# Substitutions in a minibinder against a Methanothermobacter histidine kinase

The target is a histidine kinase from Methanothermobacter.

Target sequence: MSMSMIHEKLYRSENLSDIDVRGYIEGLVRSIMFSYQKPDQRVDVRFDLDDVKLNIDTIMPLGLIINELVTNAFKYAFPNGDGELLVSLKRRGDNFVLRVADNGVGLPSDFSLDNLRSLGMLLVRNLTGQLDGTLEYTSGSGTEFQIEFSEIRYAERF

Starting binder sequence: SEEEWILEVAELLIEYKKKGDDKEISEKISELLHKLQTSDDKEVRRIANSLYVRWKAIKFILKAAQ

Predicted complex (target, then binder):
């Protein structure tokens, strides 16, 4: 399924203020896998997704974040071809926690959120700010990025 | 810099959605994406395409709401 078709499904939602995120995330991640998985690569993709509904204003930056984090995993985490990728979205009170975790080679030893050198990660940090969220990571026998965020609610005037 | 342009487009996409296909914002997004899509840097071009897909998505949403 192409990236355009995934976003077309998003727009066909009957209520853009209450969109089913599970199907969107699964479709997005599988599209990235199709685009970046090498012929000799076997990455087992697993999902742990609550049945969450979010408005379109939240899903747009969330989708870009997922795109960058998952692309990084397929491009860099598994130089020997095999591994696992977990994409998780869980409700935590009034907030949500996105996790993108792999059991690959981990981050470079000089990686720091205070001095990002990756354009994709700079975008992730900016988008996390747009969600009024927090970005954390762990690295060791793999990498996990964790983003806690809330649904965007514009305090609208007319 | 290309870093600054990427971040500016990401922010302009939010404003574009909020203001409903504003011509000035649309022209700025188009200008920046053109520069990014013609970059010598493969990662810049990849990110630019990701932003472009989002912009098309927002345009579709706004058109469907008319």
């Amino acid at each position: 399924m192409s990236m355009s078709m995934i976003h077309e499904k998003l727009y066909r939602s009957e209520n853009l203020s209450d969109i089913d995120v599970r199907g969107y995330i699964e479709g997005l991640v599988r599209s990235i896998m199709f685009s970046y998985q090498k012929p000799d690569q076997r990455v087992d993709v697993r999902f742990d997704l609550d049945d969450v509904k979010l408005n379109i204003d939240t899903i747009m930056p969330l989708g870009l974040i997922i795109n960058e984090l998952v692309t990084n995993a397929f491009k860099y985490a598994f130089p020997n071809g095999d591994g696992e990728l977990l994409v998780s979205l869980k409700r935590r009170g009034d907030n949500f926690v996105l996790r993108v975790a792999d059991n690959g080679v981990g981050l470079p030893s000089d990686f720091s959120l205070d001095n990002l050198r990756s354009l994709g990660m700079l975008l992730v940090r900016n988008l996390t700010g747009q969600l009024d969220g927090t970005l954390e990571y762990t690295s060791g026998s793999g990498t996990e990025f964790q983003i806690e965020f809330s649904e965007i609610r514009y305090a609208e005037r007319f | 810099s290309e870093e600054e342009w990427i971040l500016e487009v990401a922010e302009l996409l939010i404003e574009y959605k909020k203001k409903g296909d504003d011509k000035e914002i649309s022209e700025k997004i188009s200008e920046l994406l053109h520069k990014l899509q013609t970059s010598d840097d493969k990662e810049v071009r990849r990110i630019a395409n990701s932003l472009y897909v989002r912009w098309k998505a927002i345009k579709f949403i706004l058109k469907a709401a008319q």

All structures and outcomes described here are computed predictions that have not been verified by measurement.

## L7K and E11I

The L7K/E11I design is predicted to bind far less strongly than the parent sequence, here the starting binder. In the parent's first helix, L7 rests against target L122 and N126, while E11 hydrogen-bonds to that asparagine. The variant cannot be placed reliably. Charging a packing residue or removing the hydrogen bond could each be responsible.

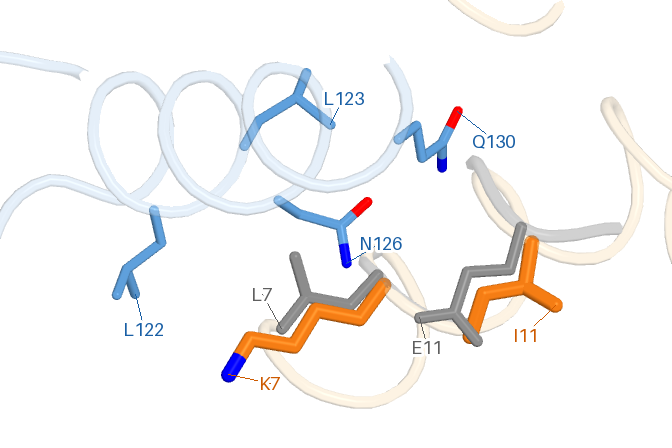
L7K and E11I overlaid on the parent pose, with old side chains gray, new ones orange, and target L122, L123, N126 and Q130 blue. Only one of the repeated predictions is pictured each time, with dashes for its possible hydrogen bonds; the text counts only contacts that most of the models share.

## E11Y and R54L

Following E11Y and R54L, the modelled complex shows impaired binding. In the binder's third helix, L54 keeps the arginine's contacts with target M60 and L64. Binder Y11, however, loses the hydrogen bond to target N126 and only grazes Q130, whose bond to the binder's A10 backbone also disappears. These polar losses may outweigh new packing between binder R46 and target Y36.

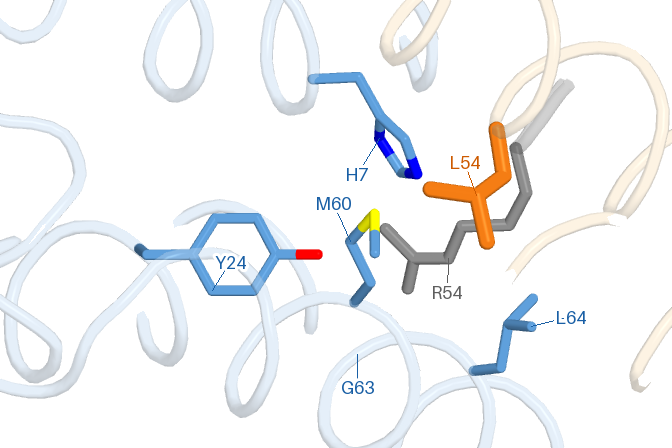
R54L beside target M60, G63 and L64.

## A10Q and I14Y

Relative to the parent sequence, A10Q with I14Y is predicted to strongly disfavor complex formation. Both original binder residues meet target Q130, A10 through its backbone and I14 through packing. No dependable binding mode emerges, perhaps because the larger side chains crowd this face of helix 1.

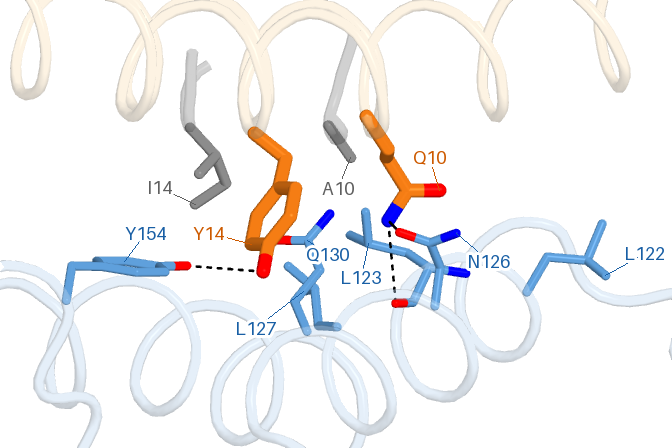
A10Q and I14Y near target N126, L127 and Q130.

## R46L and R54K

With R46L and R54K, the binder is expected to engage the target much less readily. Leucine cannot reproduce the salt bridge from binder R46 to target E68, and lysine offers less surface than R54 to target M60 and L64. The variant's placement is uncertain, and the two effects cannot be separated.

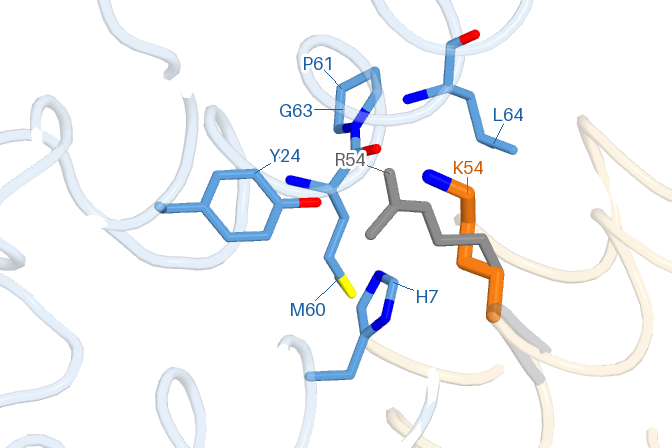
R54K overlaid on the parent pose, near target M60 and L64.

## L7F

Compared with the parent sequence, the L7F design shows a large loss of predicted affinity. Binder L7 fits against target L122 and N126, whereas F7 yields no trustworthy complex. Both side chains are hydrophobic, which suggests that size or shape matters here.

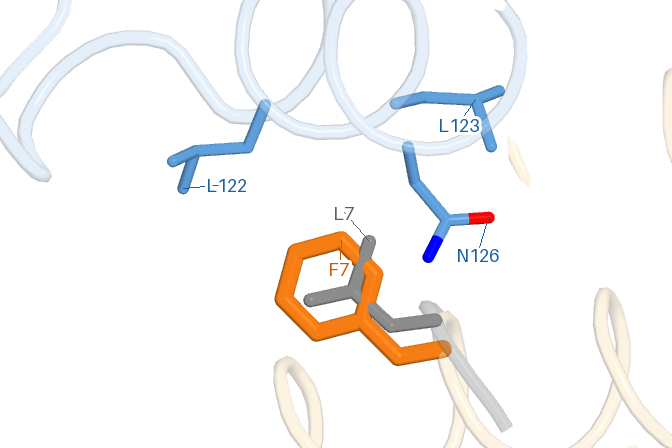
L7F beside target L122, L123 and N126.

## K18R and I61V

The pair K18R and I61V is computed to be strongly stabilizing for binding, and this design becomes the parent sequence. Late in helix 3, binder V61 retains the isoleucine's contact with target I56 but leaves Y11. Binder R18 has no persistent partner, whereas K18 lies against target Y154. These contacts do not explain the gain.

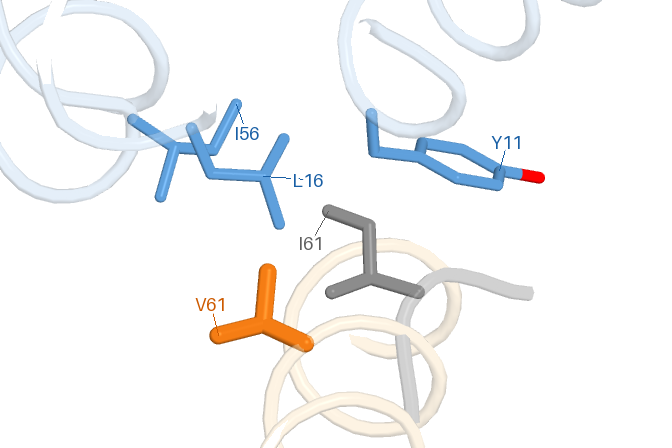
I61V among target Y11, L16 and I56.

## E3L and E43W

The E3L/E43W design is predicted to bind far more weakly than the new parent. Binder E3 lies against target L119 and L122, while binder E43 lacks a lasting contact in this parent. Although leucine might seem suited to those neighbors, the variant has no reliable placement, and the responsible substitution is unclear.

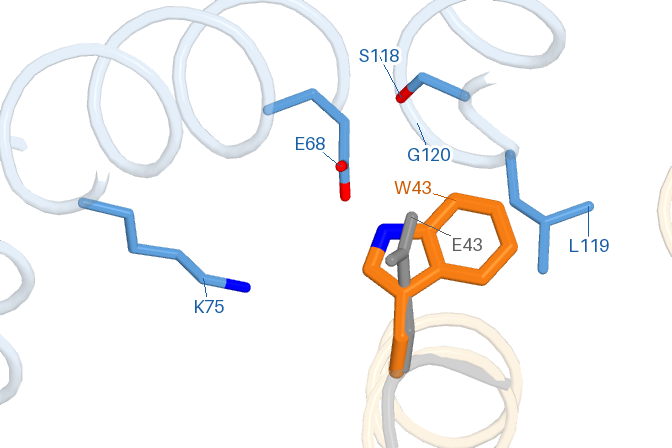
E43W overlaid on the parent pose, near target E68, K75 and L119.

## V44F

After V44F, modelled binding is severely impaired. Binder V44, in helix 3, only brushes target L119, and the phenylalanine variant gives no credible arrangement. The ring may crowd the interface or disturb the binder's own packing.

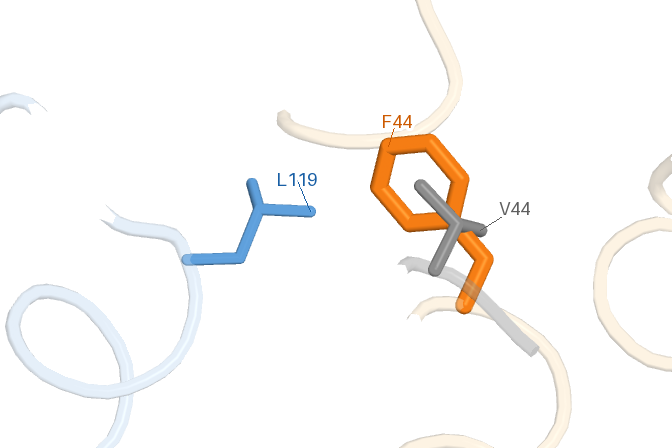
V44F beside target L119.

## I6T

Relative to the parent sequence, I6T is predicted to disfavor complex formation greatly. Both side chains at binder position 6 touch target L119, so the contact survives. Threonine is smaller and more polar, and probably covers this leucine less effectively.

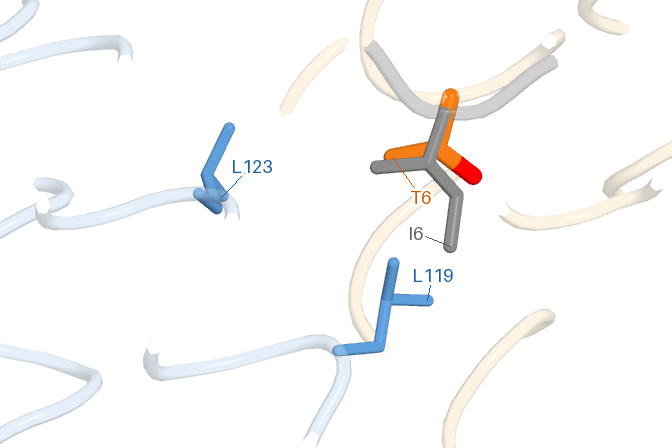
I6T beside target L119 and L123.

## K17L and E43F

Carrying K17L and E43F, the binder is expected to associate far less readily. Binder K17 forms a salt bridge with target D57 and leans on Y154, while binder E43 has no stable partner. Losing the bridge may contribute, but the variant's geometry is unresolved and the aromatic residue at 43 could also be responsible.

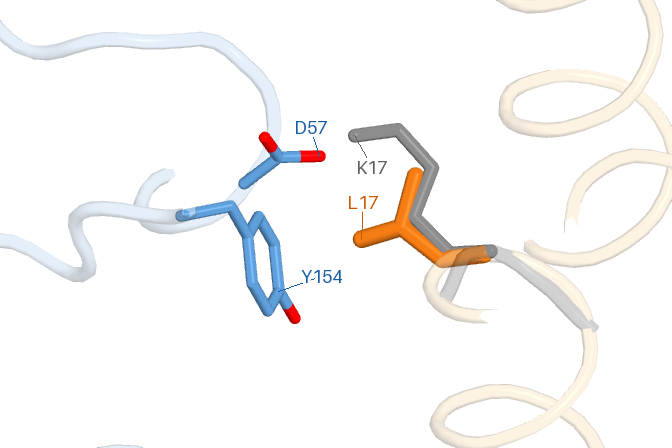
K17L overlaid on the parent pose, near target D57 and Y154.

## R54F and A57F

Compared with the parent sequence, the R54F/A57F design gains predicted affinity, and both substitutions are carried forward. Binder R54 contacts target M60, P61 and L64 and hydrogen-bonds to Q130; its replacement lies against target H7, M60, G63 and L64. Binder A57 meets target Y11 and M60, whereas the new ring reaches target H7, L10, Y11 and I56.

Binder I14 also gains contact with target M60, although binder A10 loses its backbone bond to target Q130. Burying more of this largely nonpolar surface plausibly repays the lost hydrogen bonds, but neither ring can be credited alone.

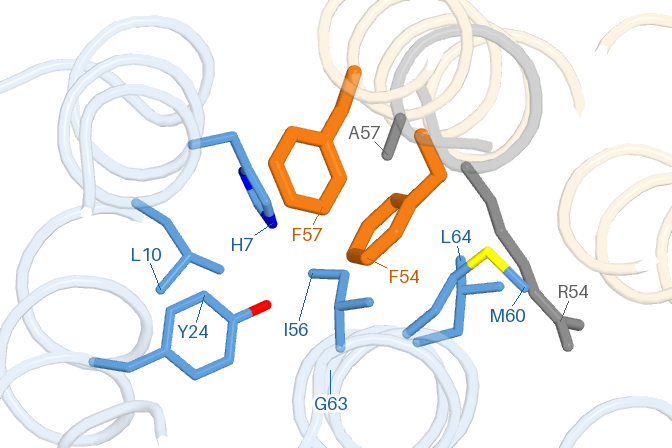
R54F and A57F among target H7, L10, I56, M60 and L64.

## A10Y and I47L

The combination of A10Y and I47L is computed to be strongly destabilizing for binding. Binder A10 sits just within reach of target L123, N126, L127 and Q130, and binder I47 rests on target L119. The variant finds no convincing position. Tyrosine may be too large for the space, though altered branching at 47 could also matter.

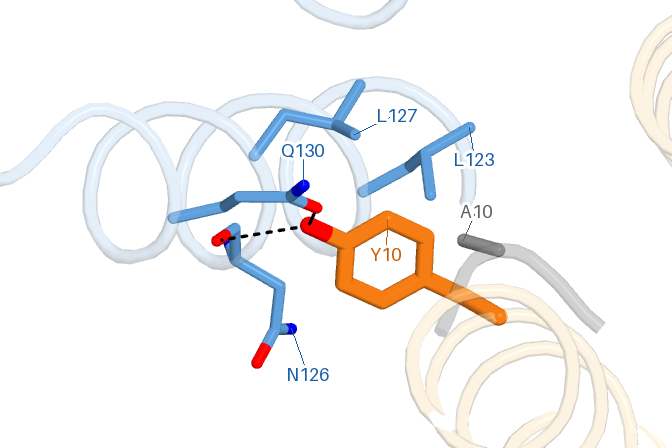
A10Y facing target L123, N126, L127 and Q130.

## F60Y

The F60Y design is predicted to bind about as strongly as the parent sequence, which is retained. Either ring at this helix 3 position lies against target Y11, and the added hydroxyl appears to contribute little.

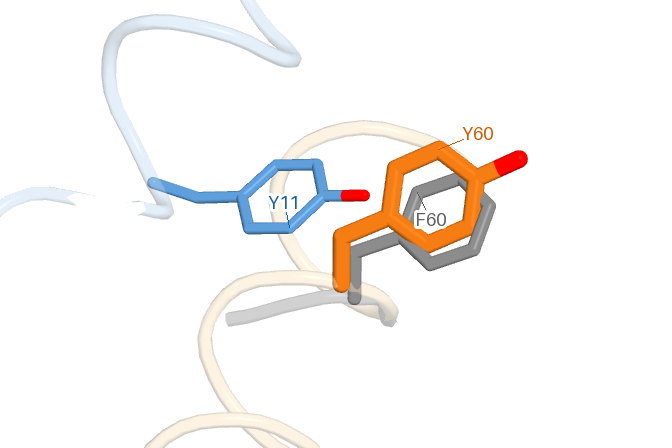
F60Y beside target Y11.

## I6K and F60Y

Following I6K and F60Y, modelled binding deteriorates sharply. Binder I6 and F60 contact target L119 and Y11, respectively, but the variant cannot be positioned with confidence. Since F60Y alone is about neutral, I6K is the likely cause. As with threonine, a polar replacement seems ill suited to covering the target's leucine.

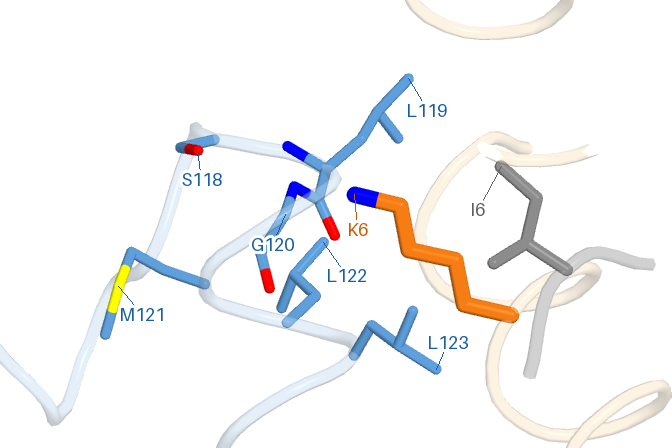
I6K overlaid on the parent pose, near target L119, L122 and L123.

## R18S

Against the parent sequence, R18S is predicted to disfavor complex formation. In this parent, binder R18 lies along target Y154, which serine scarcely reaches. Side-chain length therefore seems useful at this point in helix 1.

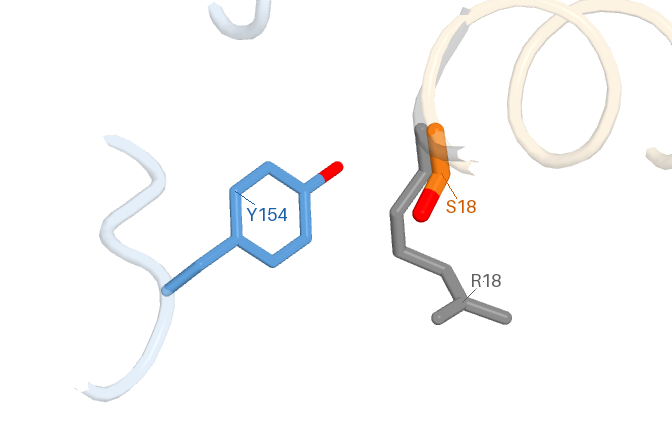
R18S beside target Y154.

## I14T and R46W

With I14T and R46W, the design is expected to bind less readily. Binder T14 keeps contact with target M60 but loses Q130. Binder W46 lies against target Y36 and K75, giving up the arginine's contact with T71 and salt bridge to E68.

The binder shifts, and its E11 and K17 lose their bonds to target N126 and D57. New bonds, from binder R18 to target D57 and from binder S50 to target Y36 and N67, apparently do not compensate.

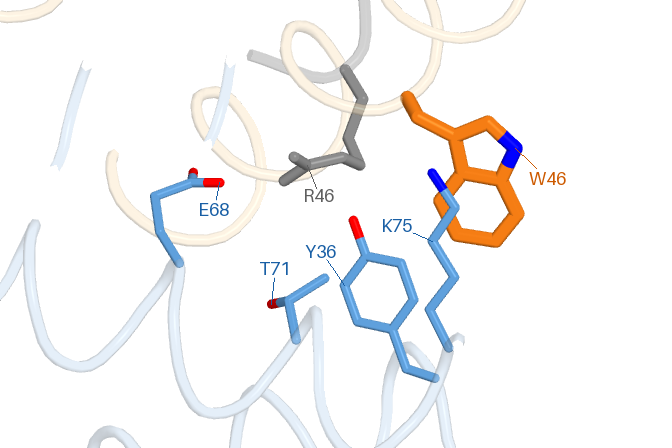
R46W among target Y36, E68, T71 and K75.

## I14E and R18Y

Compared with the parent sequence, the I14E/R18Y design loses predicted affinity. Binder Y18 preserves packing with target Y154, but binder E14 keeps only target Q130 and loses M60. Binder K17 gains contacts with target M60 and Y154 while losing its salt bridge to D57. Replacing a hydrophobic residue with a charged one at 14 is a plausible cause, though it is not tested alone.

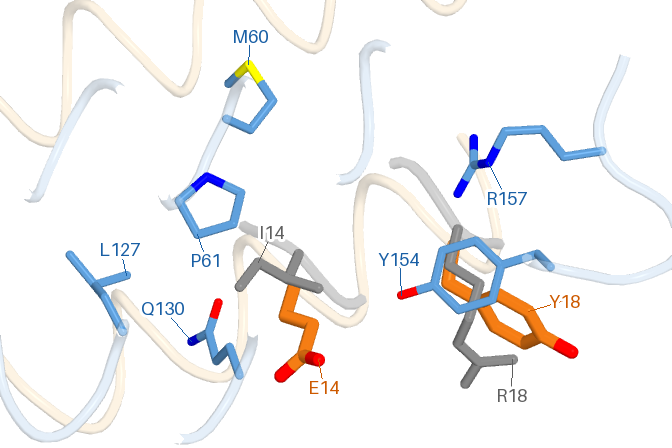
I14E and R18Y near target M60, Q130 and Y154.

## R18K

R18K is computed to be roughly neutral for binding, so the parent sequence stands. Lysine reaches target Y154 as arginine does, consistent with a need for length. This reversal hints that I61V drove the earlier joint gain, although the surrounding sequence has since changed.

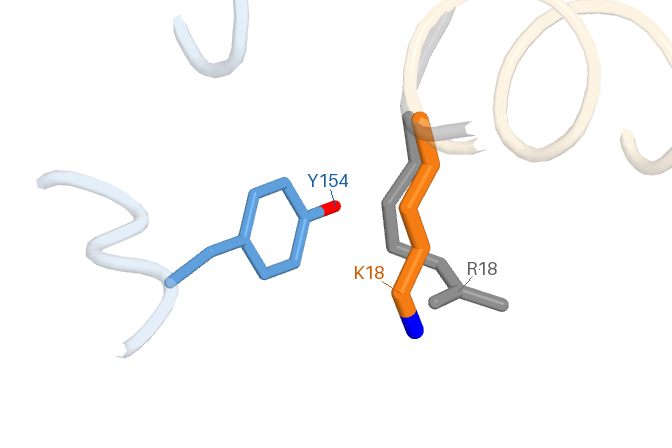
R18K beside target Y154.

## K17F

The K17F design is predicted to bind more strongly than the parent sequence and replaces it. Binder position 17 trades its salt bridge with target D57 for packing against I56 and M60. The binder also moves: its L7 passes from target L122 to L123, its E11 hydrogen-bonds to target Q130 instead of N126, and its I14 leaves target Q130 and reaches L64.

The ring probably extends the hydrophobic interface. The earlier loss with K17L involved a different parent and an accompanying E43F, so it does not establish that this position needs a charge.

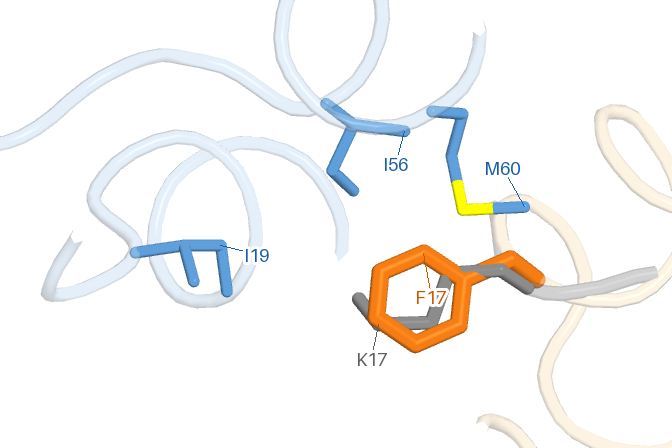
K17F, with the previous binder overlaid on the new pose, near target I19, I56 and M60.

## The resulting design and the target's preferences

The best design carries K17F, K18R, R54F, A57F and I61V. It is predicted to bind far better than the starting binder, with a confidently modelled interface.

Final binder sequence: SEEEWILEVAELLIEYFRKGDDKEISEKISELLHKLQTSDDKEVRRIANSLYVFWKFIKFVLKAAQ

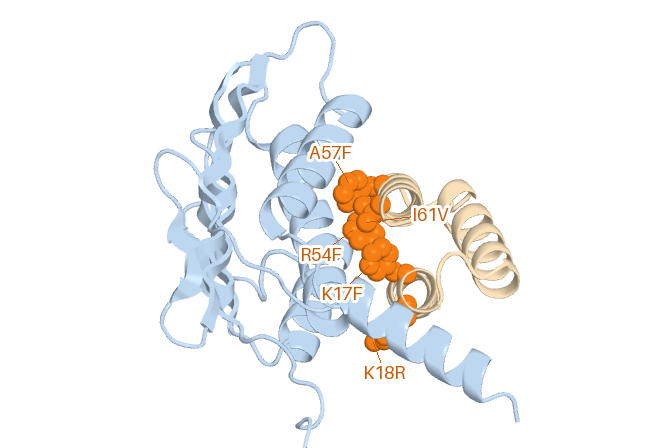
The whole final complex, with the target pale blue, the binder pale orange and the substituted side chains as orange spheres.

The predictions favor a hydrophobic center in which binder I14, F17, F54 and I58 surround target M60. In the final pose, binder F54 also reaches target L28, G63, L64 and N67, while binder F57 now lies against target Y24, G27, L28 and S31. Phenylalanine is favored at 17, and at 54 and 57 as a pair, although the exact partners depend on the pose.

A second patch, around target L119 and L123, appears to prefer aliphatic side chains, supplied by binder I6, L7 and I47. Polar contacts complete the interface: binder E11 bonds to target Q130, binder R18 pairs with target D57, and binder R46 engages target E68 and N72. The predictions support a long basic residue at binder position 18, either phenylalanine or tyrosine at 60, and probably valine at 61.

They disfavor polar residues at binder position 6, phenylalanine at 7 or 44, and serine at 18. On the weaker evidence of paired substitutions, they also argue against enlarging the binder's A10, making I14 polar, placing aromatic residues at 43, or giving up the polar contacts of E11 and R46.